# Editing a nanobody against an XRE family regulator

The target is an XRE family transcriptional regulator from Lactobacillus delbrueckii.

Target sequence: MIRQNSDVRAAIKASGLKQYEVATLMNVSASYLSQLLLQPLSEGHKKRIMAAIKQGESLKGEQE

Starting nanobody, numbered sequentially rather than by an antibody scheme: QLQLVESGGGLVQPGGSLRLSCEASGFAISDYPMGWYRQAPGKQRELVAFINTNGNSLYADSVKGRFTISRDNAKNTVYLQMNSLRPEDTAIYYCAARSLTPDGIYIYWGKGTPVTVSS

Here is the predicted structure of the unmutated complex.
């Protein structure tokens, strides 16, 4: 099975944020974000997810 | 005219507590995710606490267990309860309303309230 949106999924993991935390920052349900990630993201959705990741990075402490 | 006005900042000793308030006018806070950000001298403004329209909240790791964000929609006010304050919490604290658009996130900022934690 081909995994959709591997670049965005990798960005979420690298940020230290859980998927539900990204959804919270986007003001959407966790299930809505999960559904978006099952299909190729529109440019608008990708921008919203990446903006949420960027804003949420400061929530996590420094990694070694 | 849209406005966010922060209050409650000041000078406090380490270990002390402060409660910040952010009163909004010109819009209903119930319609927007709200956040508290802070900016220390020479550093970038960072998200400290966030609450979405469903009441779910997130916190920076550096403040978890010490800070609590809340909202009172009837008073159109967002609060940040800050306990066990440390010198590294010294910053200007900003209230923000966040609007999500198809192009990303738009942030409306208050003017800020200074907090100093020092002996």
């Amino acid at each position: 099975m081909i995994r959709q949106n591997s670049d965005v999924r990798a960005a979420i993991k690298a940020s230290g944020l859980k998927q539900y935390e990204v959804a919270t920052l986007m003001n959407v349900s966790a299930s809505y974000l999960s559904q978006l990630l099952l299909q190729p993201l529109s440019e608008g959705h990708k921008k919203r997810i990446m903006a949420a990741i960027k804003q949420g990075e400061s929530l996590k402490g420094e990694q070694e | 005219q849209l406005q966010l006005v922060e209050s409650g900042g000041g000078l406090v000793q380490p270990g002390g507590s402060l409660r910040l308030s952010c009163e909004a006018s010109g819009f209903a806070i119930s319609d927007y995710p709200m956040g508290w950000y802070r900016q220390a001298p020479g550093k970038q403004r960072e998200l400290v606490a966030f609450i979405n329209t469903n009441g779910n909240s997130l916190y920076a790791d550096s403040v978890k267990g010490r800070f609590t964000i809340s909202r009172d929609n009837a008073k159109n006010t967002v609060y940040l309860q800050m306990n066990s304050l440390r010198p590294e919490d010294t910053a200007i604290y900003y209230c923000a309303a966040r609007s999500l658009t198809p192009d990303g996130i738009y942030i409306y900022w208050g003017k800020g309230t200074p907090v100093t934690v020092s002996s």

Every structure and binding effect described here is a computed prediction, not a measurement.

1. The first design makes the binder edits P33Y and I105L and comes out behind the starting baseline in the prediction. In the baseline, P33 rests against target N27, and I105 against target A51 and Q55. The edited binder cannot be placed reliably, so the cost of either edit is unknown.

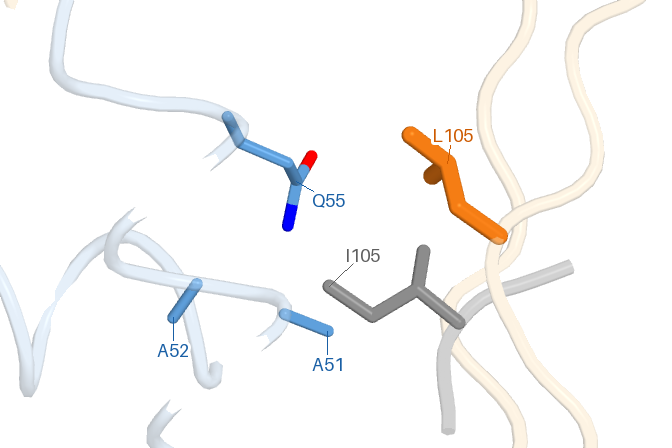
I105L near target A51, A52 and Q55, with the old side chain gray, the new one orange and target residues blue. Here and below, any dashes link polar atoms that lie close in one sampled model; the description keeps to bonds found in a majority of the models.

2. Together, F50L and N52L are predicted to be strongly deleterious. In the baseline's CDR2, F50 covers target T24 and L25, and N52 also meets T24. Leucine may replace neither a broad ring nor a polar amide well, although no dependable pose confirms this.

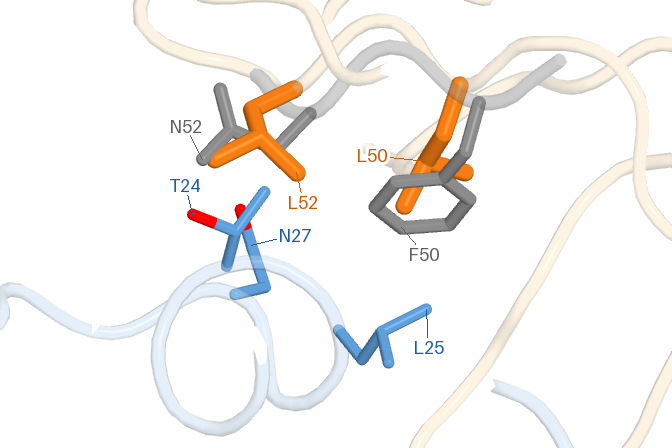
F50L and N52L beside target T24, L25 and N27.

3. A design with F50M, T53Y, I105L and I107N falls behind in the prediction. Besides altering CDR3 near target A51 and Q55, it removes the F50 ring and enlarges T53, which hydrogen-bonds to target N27. Tyrosine may fit that polar contact poorly, but the new arrangement is uncertain.

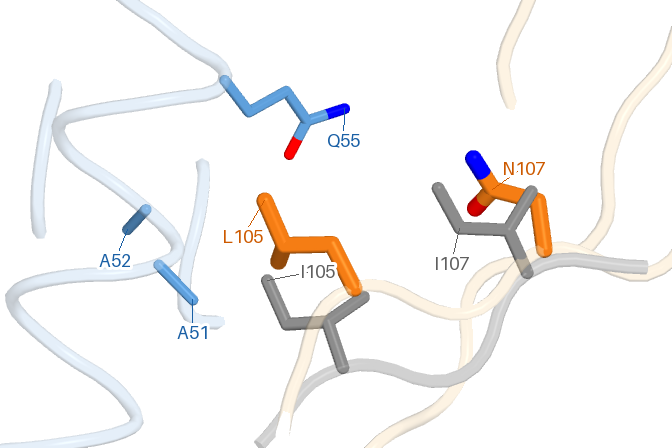
I105L and I107N with target A51, A52 and Q55.

4. The prediction puts N52H with L58H far behind. Binder L58 normally lies among target E21, T24, L25 and L59, with N52 alongside at T24. A more polar histidine plausibly suits those leucines less well, though neither new ring can be located with confidence.

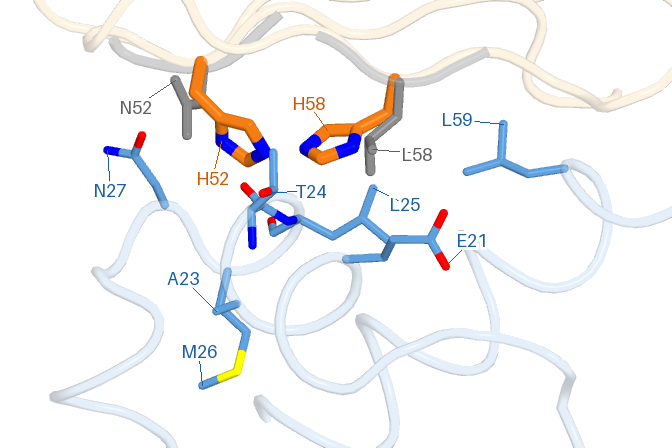
L58H and N52H laid onto the baseline pose, near target E21, T24, L25, N27 and L59.

5. D31G with I107L is predicted to be beneficial, and this design becomes the baseline. Binder position 31 makes no lasting contact before or after. Position 107 loses a marginal touch on target Q55, and binder I105 leaves target A51. The contacts do not explain the gain.

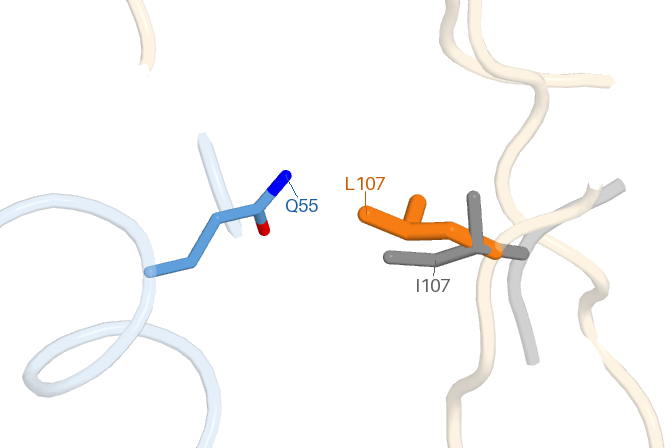
I107L beside target Q55.

6. Combining N52Y, T53V, L100D and I105N is strongly deleterious in the prediction. Binder L100 and I105 have little or no contact in this baseline, whereas N52 meets target T24 and T53 bonds to target N27. Valine keeps threonine's shape but lacks its hydroxyl, one possible cost in a design with no reliable pose.

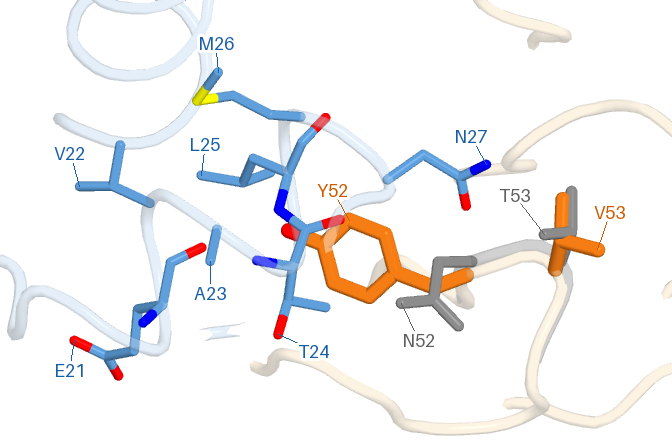
N52Y and T53V superimposed on the baseline pose, along target E21 through N27.

7. With F50W and L58Y, the design comes out far behind in the prediction. Both original side chains press on target T24 and L25, and both replacements are larger. Crowding against the helix is a reasonable inference, although the new contacts are unresolved.

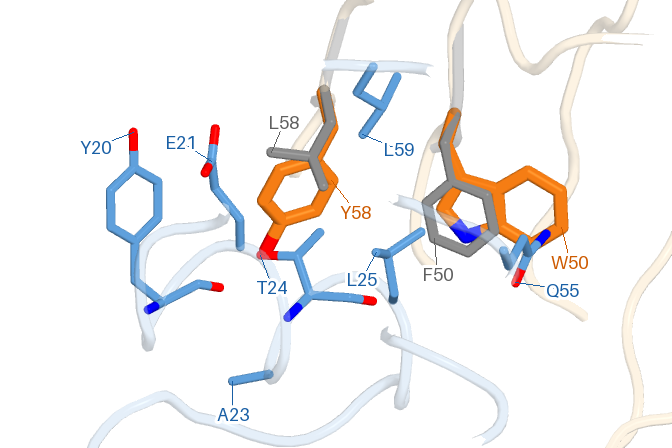
L58Y and F50W laid onto the baseline pose, with target residues including E21, T24, L25 and L59.

8. F50Y, N52S, T53L and L58Y are jointly predicted to be strongly deleterious. They rewrite the CDR2 face over target T24, L25 and N27, adding hydroxyls to its hydrophobic positions and removing the one at position 53. No trustworthy pose emerges, and no edit can be singled out.

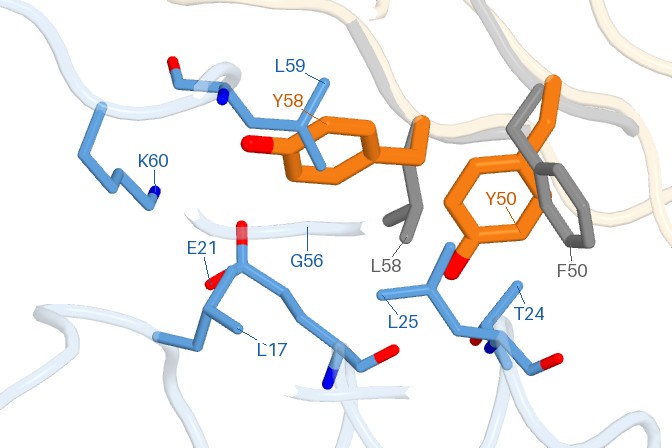
L58Y and F50Y superimposed on the baseline pose, with target residues including E21, T24, L25 and L59.

9. The set G31S, N54V, R98Y and L107I is predicted to be neutral, so the baseline stays. Binder R98 hydrogen-bonds to target Q55 and the backbone of target L25, while Y98 only grazes Q55, as does I107. Binder I105 regains target A51, and positions 31 and 54 remain out of contact. The arginine's bonds appear replaceable.

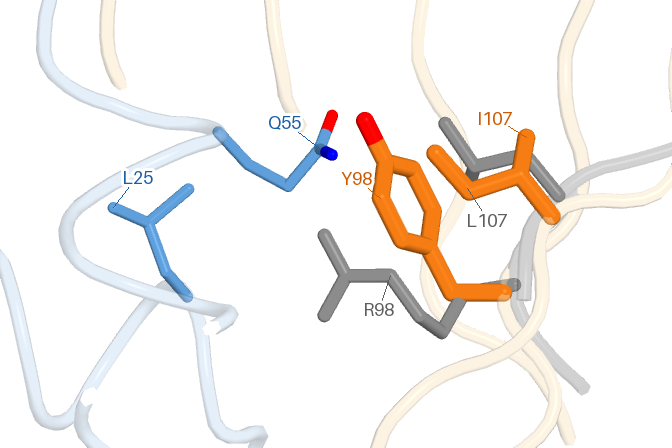
R98Y and L107I near target L25 and Q55.

10. A28S with R98F comes out ahead in the prediction, and both edits are carried forward. F98 trades the arginine's hydrogen bonds for packing against target Q55, while binder I105 settles onto target A51 and A52. Position 28 stays off the interface. Better nonpolar packing along this helix is the likely explanation, although R98F is not tested alone.

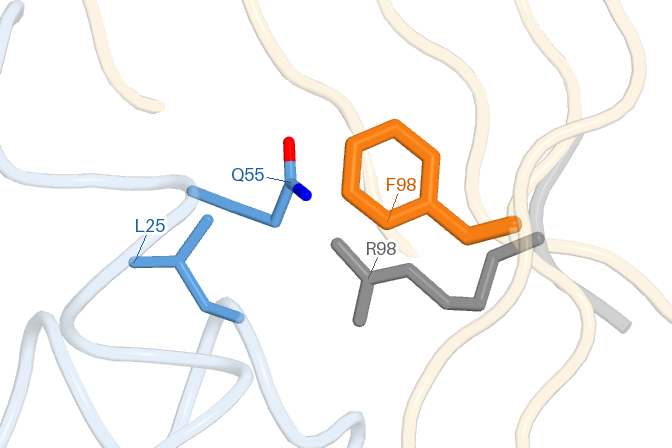
R98F near target L25 and Q55.

11. The edits S28T, Y32F, P33S and N54T leave the design far behind in the prediction. Of the original residues, only P33 touches the target, at N27, and serine barely maintains that contact. Binder I105 loses target A52 while binder L100 gains target M26. These modest shifts do not readily explain so large a decline.

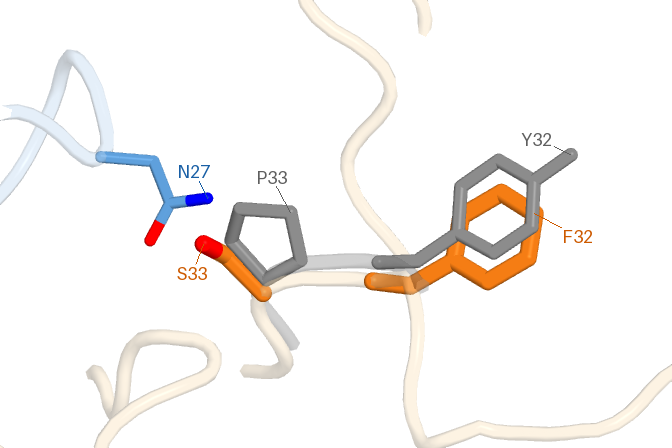
P33S and Y32F beside target N27.

12. A design carrying P33G, N54G, S99E and Y106E is predicted to be beneficial and becomes the baseline. None of the new residues holds a steady contact, and binder positions 33 and 100 release target N27. However, binder L100 now meets target M26, binder T101 forms a backbone hydrogen bond to target R48, and binder D103 makes a salt bridge with target K47. The edits may act indirectly, letting CDR3 settle against this basic patch.

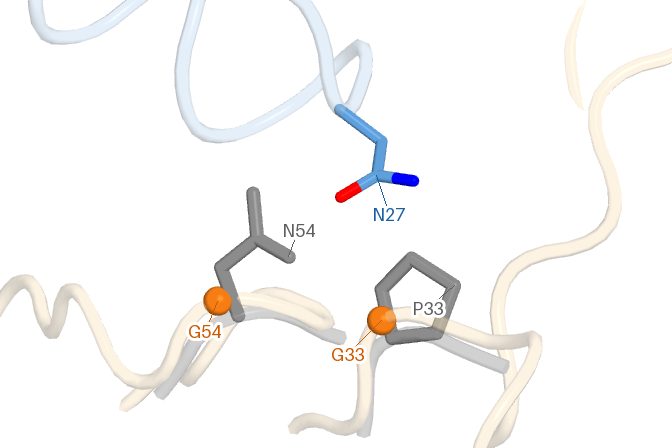
P33G and N54G beside target N27.

13. F98P with L107I is strongly deleterious in the prediction. Both baseline residues now lean on target Q55; proline keeps that contact, isoleucine does not, and binder L47 gains it. CDR3 loses its bonds to target K47 and R48 and its packing on target A52. Proline's constrained backbone may distort the loop, though its effect is not isolated.

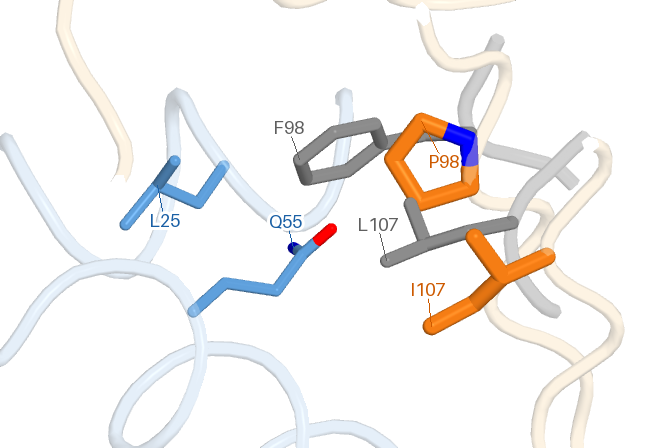
F98P and L107I with target L25 and Q55.

14. Pairing S57T with F98L is predicted to be deleterious. Binder position 57 has no steady contact in either form, while L98 loses the phenylalanine's hold on target Q55. This suggests that the ring's reach and flat face matter beyond simple hydrophobicity.

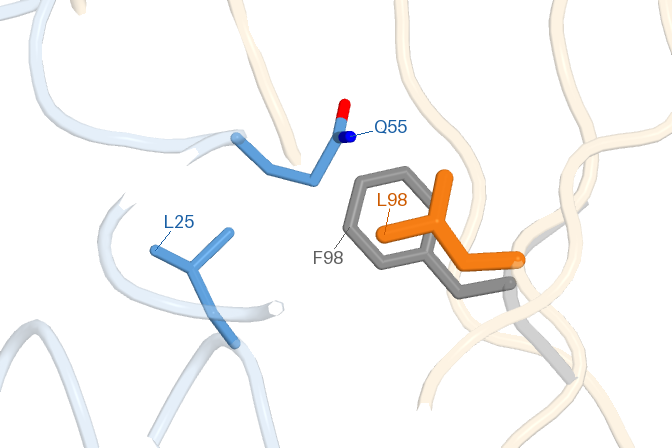
F98L with target L25 and Q55.

15. G33S and G54T together come out behind in the prediction. S33 brushes target N27 where glycine made no contact, position 54 stays clear, and binder L100 loses target M26. Glycine may permit a loop arrangement that these larger residues hinder.

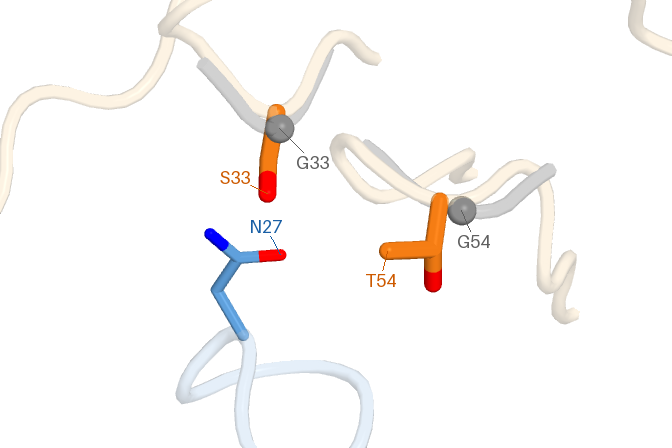
G33S and G54T near target N27.

16. The combination of F50M, N52L, G104Y and L107S is predicted to be strongly deleterious. It alters the CDR2 packing on target T24 and L25, shortens a side chain resting on target Q55, and adds bulk where G104 skims target K47, R48 and A51. Any of these could contribute, and the resulting pose is uncertain.

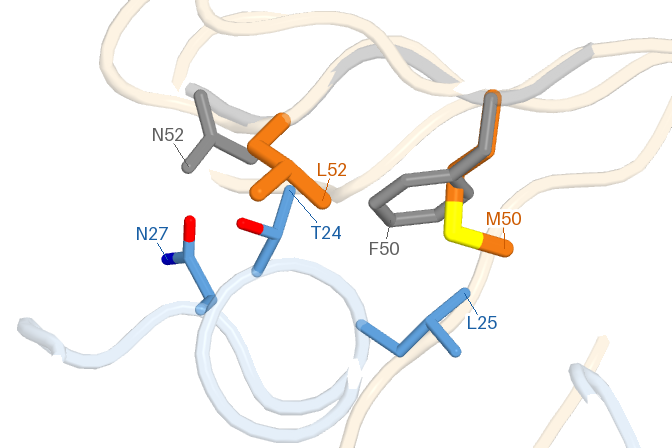
F50M and N52L laid onto the baseline pose, near target T24, L25 and N27.

Design 12 is the best overall, carrying A28S, D31G, P33G, N54G, R98F, S99E, Y106E and I107L. It comes out far ahead of the start in the prediction, with a confidently modelled interface.

Final sequence: QLQLVESGGGLVQPGGSLRLSCEASGFSISGYGMGWYRQAPGKQRELVAFINTGGNSLYADSVKGRFTISRDNAKNTVYLQMNSLRPEDTAIYYCAAFELTPDGIELYWGKGTPVTVSS

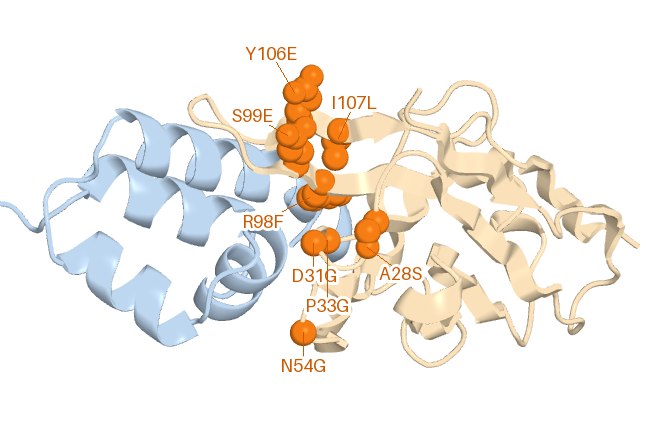
The final complex, with the target pale blue, the binder pale orange and side chains that differ from the start as orange spheres.

Against this target, the predictions favor an intact CDR2 face: hydrophobic F50 and L58 over target T24 and L25, N52 against target T24, and small, hydroxyl-bearing T53 at target N27. Every design altering this face falls behind, though always with several edits at once. The framework also takes part, with Y37 hydrogen-bonding to target Q55, and the backbones of L47 and D61 to target S58 and L59.

In CDR3, the predictions favor phenylalanine at 98 and leucine at 107 against target Q55, aliphatic I105 on target A51 and A52, and L100 on target M26 and R48. Acidic D103 and the T101 backbone engage target K47 and R48, contacts that appear when glycines at binder 33 and 54 arrive with glutamates at 99 and 106. The predictions argue against bulkier or more polar residues at binder 50 and 58, proline or leucine at 98, and replacing that pair of glycines.